# A nanobody against a bacterial polyketide cyclase

The starting design was a 119-residue nanobody modelled against a bacterial polyketide cyclase, where it sat on a largely hydrophobic helical surface and the neighbouring loops.

Target sequence: MKDQSSIQWPEHYHPQNCPVHVRNELDMAAQPERVWAWLVRAPLWPAWYVNSANLRILESAGTELKPGTRFRWKTFGVTITSTVLEYVPNERLAWDAKGLGVDAYHAWLLRPSANGCDVLTEETQHGWLARLGQLFLPNRMSKYHQIWLESLQDKALSGFPDSD

Starting nanobody: EVQLVESGGGLVQPGGSLTLSCAASGSTSGIVGMAWYRQAPGKKRELVAGIAITGRTDYMDSVKGRFTISRDNAKNSVYLQMNSLRAEDTAVYYCAAVTLRGDAFVYYWGQGTLVTVSS

Modelled complex:
Amino acid sequence: MKDQSSIQWPEHYHPQNCPVHVRNELDMAAQPERVWAWLVRAPLWPAWYVNSANLRILESAGTELKPGTRFRWKTFGVTITSTVLEYVPNERLAWDAKGLGVDAYHAWLLRPSANGCDVLTEETQHGWLARLGQLFLPNRMSKYHQIWLESLQDKALSGFPDSD
Amino acid sequence: EVQLVESGGGLVQPGGSLTLSCAASGSTSGIVGMAWYRQAPGKKRELVAGIAITGRTDYMDSVKGRFTISRDNAKNSVYLQMNSLRAEDTAVYYCAAVTLRGDAFVYYWGQGTLVTVSS
């Protein structure tokens, strides 16, 4: 059963198959188109999301994520390479992440709401880094993903990326 | 900054027991957890057991019920009680300590201690 109002998981990354799963949500006071515009401008993330660094799109001079985009960046102190695997403008974005000890999938769902845009983001992970992170600091990823949502709302409320 | 001293390895017959010890010294105030890893010839290093500063533990499936990790938080020492040892437990066992710098884990490793299970 594929629920159009939930994250659509590849089988390998389904929460039932992963030792780590985090879920965060924020009903933002901004329209989906604005939220999306900031979300896909991944090279700008380091300027406004504290847990992102050194982000660049590989194999092109692109300034935003598109279907199949590969990008390299640092988060939680680990450099990863991500590939966009789901892309539905203003609605769905997901990527995998590969790095030393990292095998993860991160997905976003944007839905219009009375307040503006309800944003769901979820991540699942395999691997020994995921096991240790869950053991040692079980709330760390969820804390930073909530900061990411709050920072994204702040940017969306400030206008579109080109106005910065 | 963190130094780890391991002890307790050796040769033991199948079904036997060993206790591994690991003491952390140096800049230990930032340690969030400690773990034992092992590496058998021709295999990747794998997590055996971990223990958080809070006391939470995790074990690989093949050692659950046979191995027990414990920690003396005041001494920053970790112990691995290994019972019912099997030939497949033969490996170099490494102690690891994990600290948190900003939002990154920083790992410190010991030199390893050899455990051989042989009849």

Residues were numbered sequentially along each chain, without an antibody numbering scheme. All interfaces were computer models, and the effects on binding were predicted from them rather than measured.

The target's Phe136 was surrounded by Val32 of CDR1, Ala52 of CDR2 and Val98 of CDR3. Framework Leu47 rested on target Leu132, and CDR2's Asp58 formed a salt bridge with target Arg131. CDR3 spanned the site, from the target's Trp128 and Leu129 to its Phe76 and Tyr144.

## CDR3 and CDR2 along the helix

Trial 1, Y107F, was predicted to strengthen binding. The binder's Tyr107 had lain against target Trp128, Leu129 and Leu132. Phe107 kept the leucine contacts, while nearby Phe105 gained contacts with target Leu129, Leu132 and Phe136. Removing the hydroxyl probably suited this nonpolar patch and let the loop settle against it. This variant became the running best.

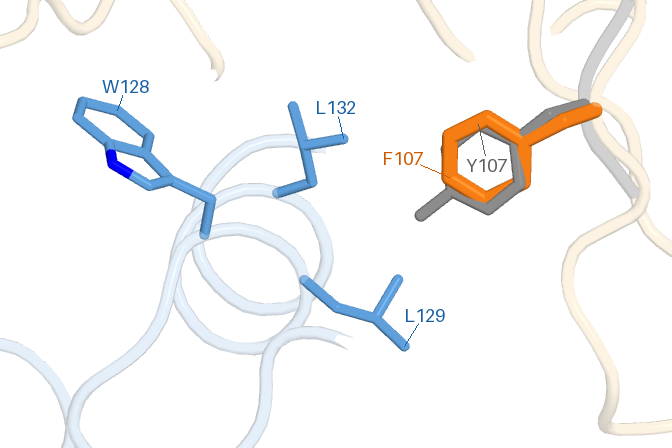
Y107F beside target Trp128, Leu129 and Leu132, with the old side chain gray, the new one orange and the target's residues blue. Here and below, any dashes link polar atoms that lie close in one sampled model; only those that persist from model to model count as bonds in the text.

With R56K/D58A in trial 2, predicted affinity decreased. Ala58 still touched target Leu135 but could not form the salt bridge to Arg131, and binder residue 56 was peripheral as either arginine or lysine. Losing the charge pair with nothing to replace it was the likelier cause, although the trial did not separate the substitutions. Neither was kept.

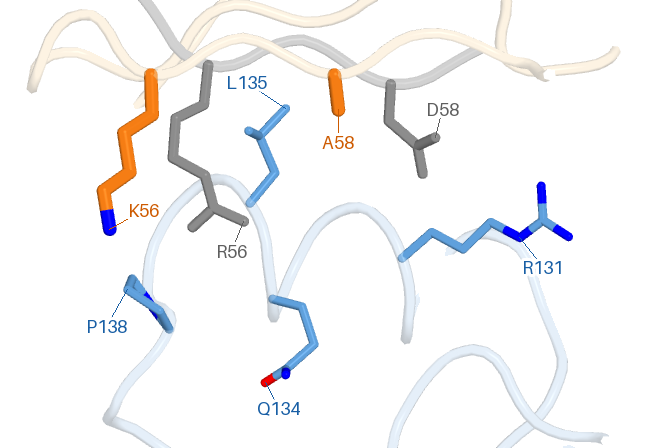
R56K/D58A with target Arg131, Gln134, Leu135 and Pro138.

## The centre of the binding face and the CDR3 tip

Trial 3, G50I/D103Q, was predicted to be severely damaging. The binder's Gly50 had only grazed target Leu135, whereas Ile50 met Trp128 in a shifted pose. Binder Tyr37 and Leu47 came off target Leu132, and Ala52 came off Leu135. Gln103 retained the contact with target Tyr144 but lost Phe76 and the backbone hydrogen bond to Arg140. Added bulk at position 50 may have displaced the nanobody, though either substitution could have contributed. Both were dropped.

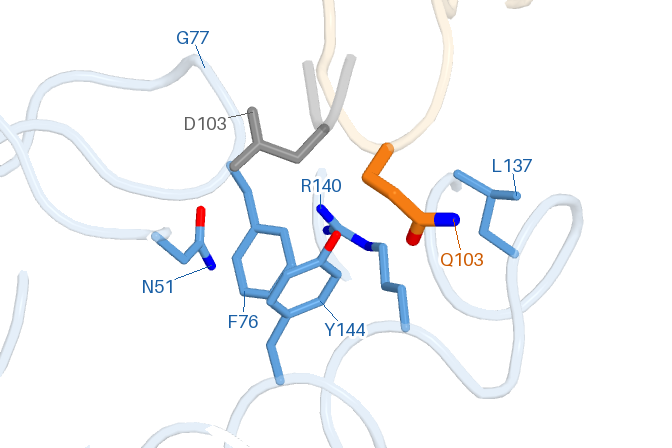
D103Q among target Asn51, Phe76, Arg140 and Tyr144.

In trial 4, G33M/A104K sent computed binding down sharply and was discarded. The binder's Gly33 had sat at the edge of target Phe136, but Met33 pressed against Trp128 and Leu132, and Lys104 lay on target Phe76 and Gly77. The nanobody moved, again losing the contacts of its Tyr37 and Leu47 with Leu132 and of its Ala52 with Leu135. Binder Asp103 found a salt bridge with target Lys143, while binder Arg56 came near the similarly charged Arg131 of the target.

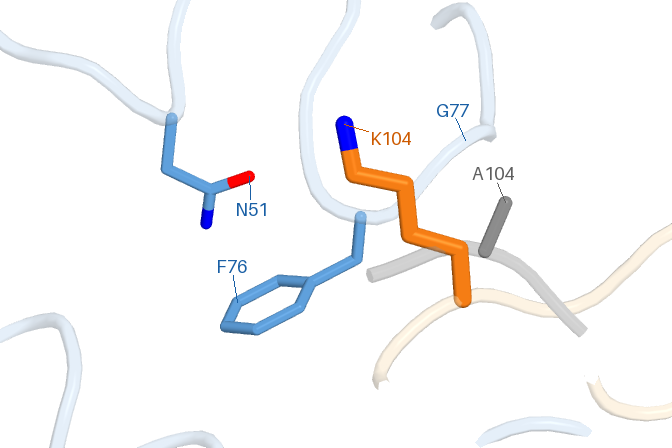
A104K next to target Asn51, Phe76 and Gly77.

The G33E variant of trial 5 was predicted to bind far more weakly than the running best. Glu33 also reached target Trp128 and Leu132, and the pose changed at the cost of the same three contacts. A carboxylate is a poor partner for these nonpolar groups, but the resemblance to trial 4 suggested that size mattered too.

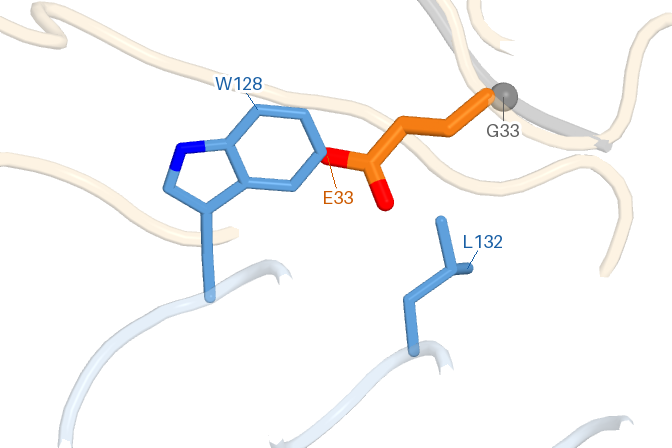
G33E near target Trp128 and Leu132, with the old binder laid onto the new pose.

Trial 6, D58E/F105L, was predicted to weaken binding and was not retained. Glu58 preserved both the salt bridge to target Arg131 and the contact with Leu135. The binder's Phe105 had spread across target Leu129, Leu132, Gly133, Phe136, Leu137 and Arg140, while the smaller Leu105 only brushed part of that surface. This was the visible loss, but a cost from the longer acid at position 58 could not be excluded.

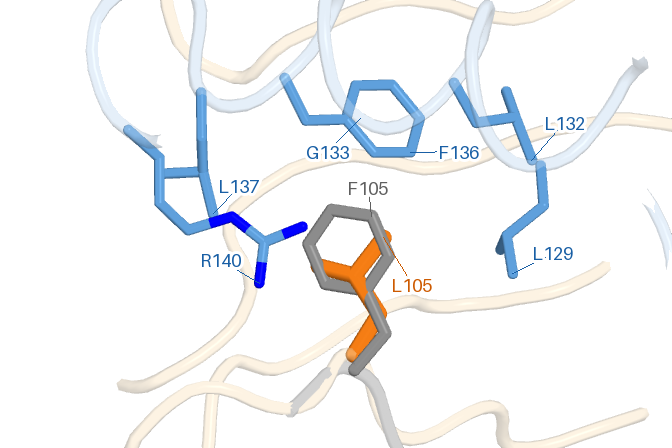
F105L facing target Leu129, Leu132, Gly133, Phe136, Leu137 and Arg140.

For G33M alone, in trial 7, predicted affinity decreased steeply. Met33 again met target Trp128 and Leu132, and the displaced binder gave up the same contacts on Leu132 and Leu135. Methionine could therefore do this without the A104K of trial 4. Since neutral and charged side chains behaved alike, the original pose probably lacked room for either. Gly33 stayed.

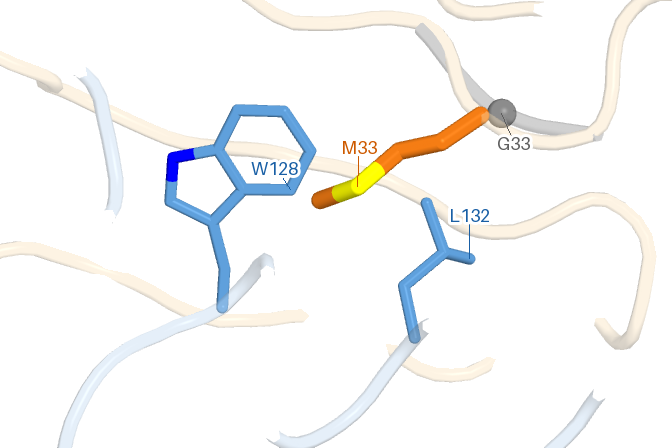
G33M by target Trp128 and Leu132, with the old binder superimposed on the new pose.

Computed binding went down with A35F/I51L in trial 8. The binder's Ala35 had been in light contact with target Leu132, whereas Phe35 leaned on the target's Leu100 and Trp128. Binder Ile51 had skimmed target Leu135 and Phe136, and Leu51 made no lasting contact. The nanobody shifted with the same losses as in trial 7, perhaps to accommodate the new ring, and the pair was set aside.

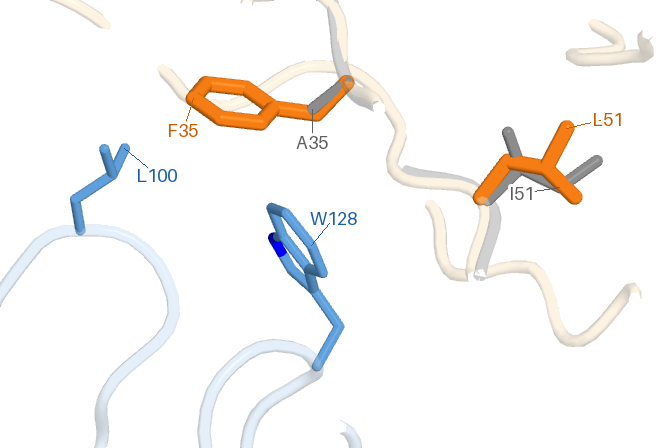
A35F/I51L with target Leu100 and Trp128, the old binder overlaid on the new pose.

Trial 9, R56K/F105S, was predicted to be damaging. Ser105 formed a hydrogen bond to target Arg140 but gave up the ring's broad nonpolar contact. Lys56 settled on target Leu135, and binder Val32 and Leu100 reached target Leu137 and Arg140, respectively. These gains apparently fell short of replacing the hydrophobic side chain, and the running best still carried only Y107F.

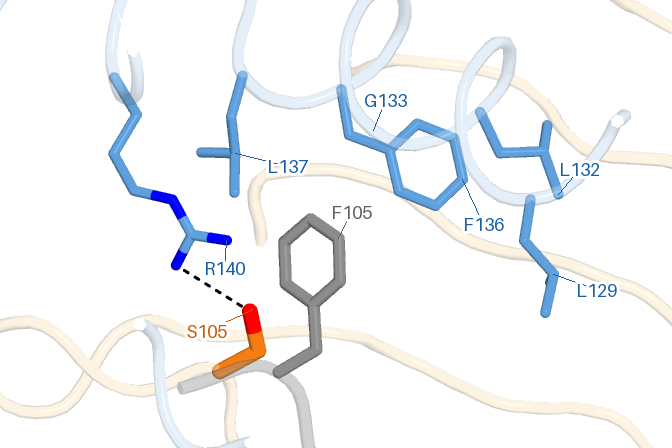
F105S opposite target Leu129, Leu132, Phe136, Leu137 and Arg140.

With G33I/D103N in trial 10, the nanobody was predicted to bind much more weakly. Ile33 contacted target Trp128, Leu132 and Phe136, and the pose moved as it had with every other replacement of Gly33. Asn103 lay against target Tyr144 and hydrogen-bonded to it, but no longer engaged Phe76 or Arg140. Crowding at position 33 was the probable cause, and the variant was dropped.

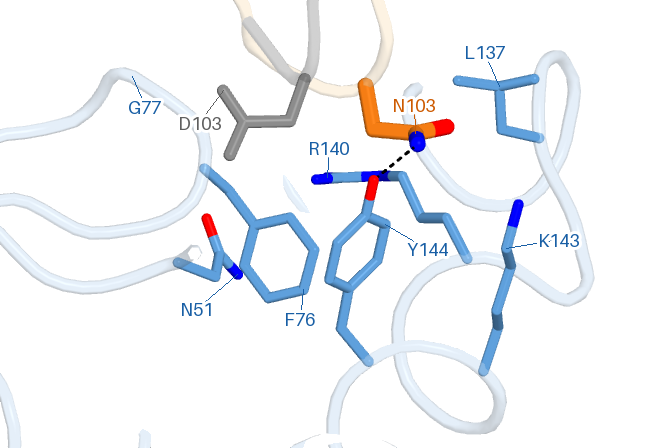
D103N amid target Asn51, Phe76, Arg140, Lys143 and Tyr144.

In trial 11, D103N on its own was predicted to be advantageous. Asn103 kept the aspartate's contacts with target Phe76 and Tyr144 and its backbone hydrogen bond to Arg140, and added a hydrogen bond to target Asn51. A neutral amide, able to donate as well as accept hydrogen bonds, may have suited these aromatic surroundings better than a charge, even though binder Phe105 lost touch with target Leu132 and Phe136. The result implicated G33I in trial 10, and D103N joined Y107F in the running best.

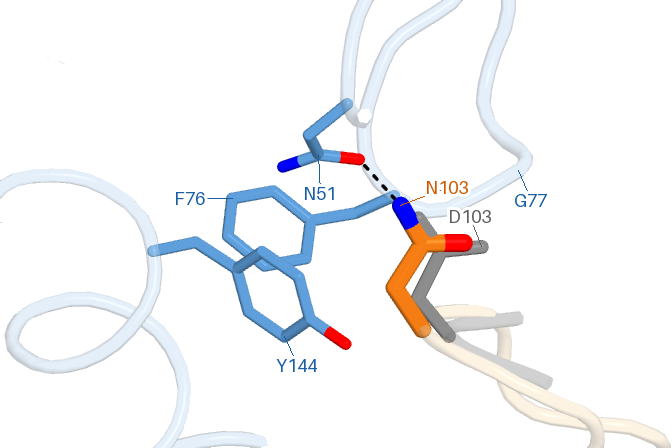
D103N with target Asn51, Phe76, Gly77 and Tyr144.

## Around target Arg131, Leu135 and Leu137

R56K, in trial 12, was predicted to be tolerated, with little change in binding. The binder's Arg56 had by now formed a hydrogen bond to the backbone of target Leu135 and rested on Pro138, while Lys56 merely grazed Leu135. Those peripheral contacts seemed to be worth little, which pointed toward D58A and F105S as the costs in trials 2 and 9. Arg56 remained.

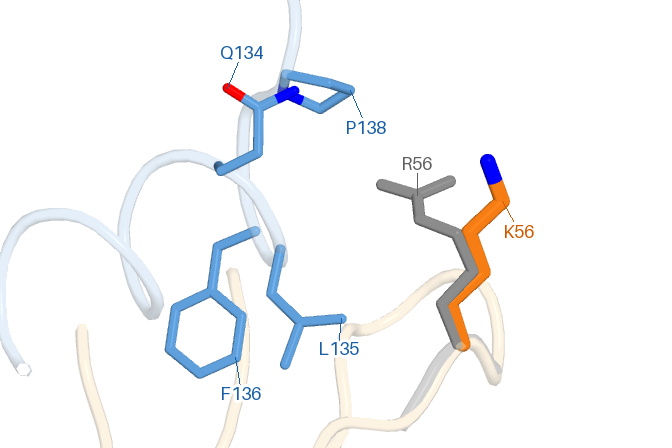
R56K alongside target Gln134, Leu135, Phe136 and Pro138.

Predicted affinity was about unchanged by F105L in trial 13. Phe105 had touched target Leu129, Gly133, Leu137 and Arg140, and Leu105 kept only Arg140, so the contacts did not explain the tolerance. The different outcome in trial 6 could have come from D58E, or from the ring's wider reach before D103N. The running best kept Phe105.

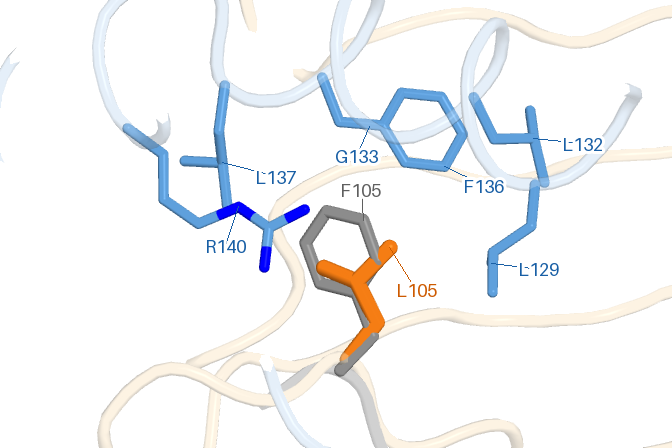
F105L beside target Leu129, Gly133, Leu137 and Arg140.

Computed binding went up in trial 14, with D58L/Y59L. Leu58 exchanged the salt bridge for packing against target Arg131 and still touched Leu135. The binder's Tyr59 had only skirted Arg131, and Leu59 had no consistent partner, but framework Met60 now lay on that arginine too. Arginine has a nonpolar stem, which leucine could plausibly cover where the alanine of trial 2 was too short. Neither substitution was tested alone, so the gain belonged to the pair, and both entered the running best.

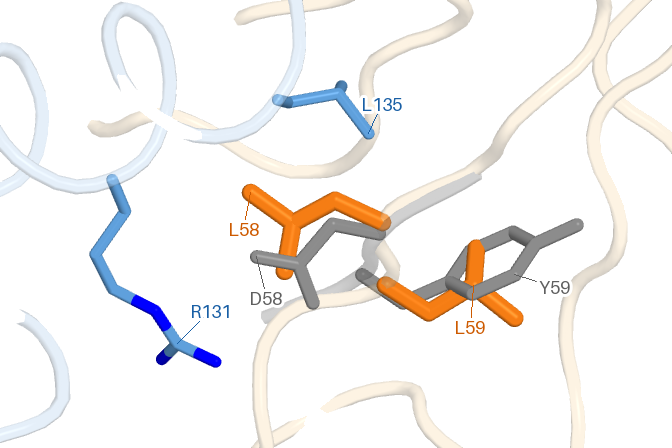
D58L/Y59L next to target Arg131 and Leu135.

Trial 15, I51V, left computed binding essentially level. Isoleucine and valine both made only marginal contact with target Leu135 and Phe136, so trimming one carbon probably altered little at the interface. Ile51 was retained.

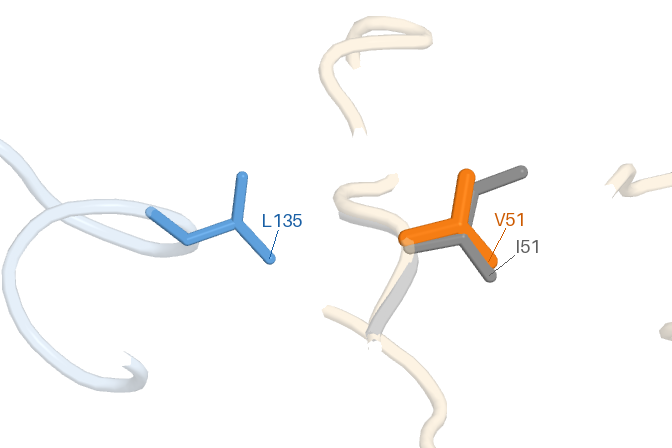
I51V near target Leu135.

In trial 16, A52Q was predicted to weaken binding. The binder's Ala52 had fitted against both target Leu135 and Phe136. Gln52 kept Phe136 and hydrogen-bonded to its backbone, but lost Leu135. A compact methyl group appeared to suit this nonpolar spot better than a long polar side chain, and Ala52 stayed.

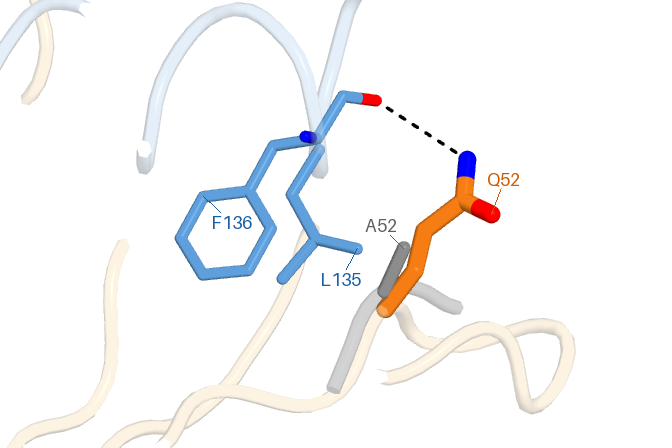
A52Q against target Leu135 and Phe136.

## The interface as a whole

The best design overall was that of trial 14. It carried D58L/Y59L/D103N/Y107F and was predicted to bind far more tightly than the starting design, with a confidently modelled interface.

Final nanobody: EVQLVESGGGLVQPGGSLTLSCAASGSTSGIVGMAWYRQAPGKKRELVAGIAITGRTLLMDSVKGRFTISRDNAKNSVYLQMNSLRAEDTAVYYCAAVTLRGNAFVFYWGQGTLVTVSS

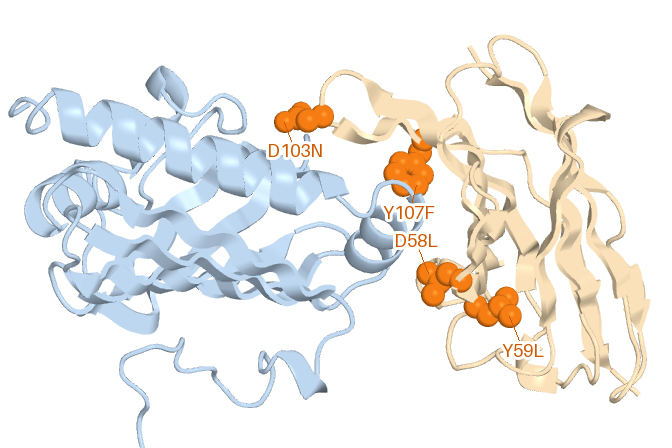
The whole final complex, with the target pale blue, the binder pale orange and the side chains that differ from the start as orange spheres.

The predictions favored close nonpolar cover of the target helix. Binder Phe107, Tyr37 and Leu47 covered the patch formed by target Trp128, Leu129 and Leu132, while the compact Val32, Ala52 and Val98 surrounded target Phe136. Leu58, introduced together with Leu59, joined Met60 against target Arg131. In CDR3, position 103 did best as a neutral asparagine within reach of target Asn51, and position 105 appeared to need a hydrophobic side chain, with leucine matching phenylalanine in the Asn103 background.

The predictions argued most strongly against replacing the binder's Gly33. Bulk at positions 35 and 50 also accompanied a displaced pose, although it was tried only in paired substitutions. Variants that traded packing for a hydrogen bond at position 52 or 105 lost predicted affinity, whereas conservative changes at 51 and 56 made little difference on their own. The favored binder kept small residues at the centre of its face, with hydrophobic side chains around them and a polar amide at the CDR3 tip.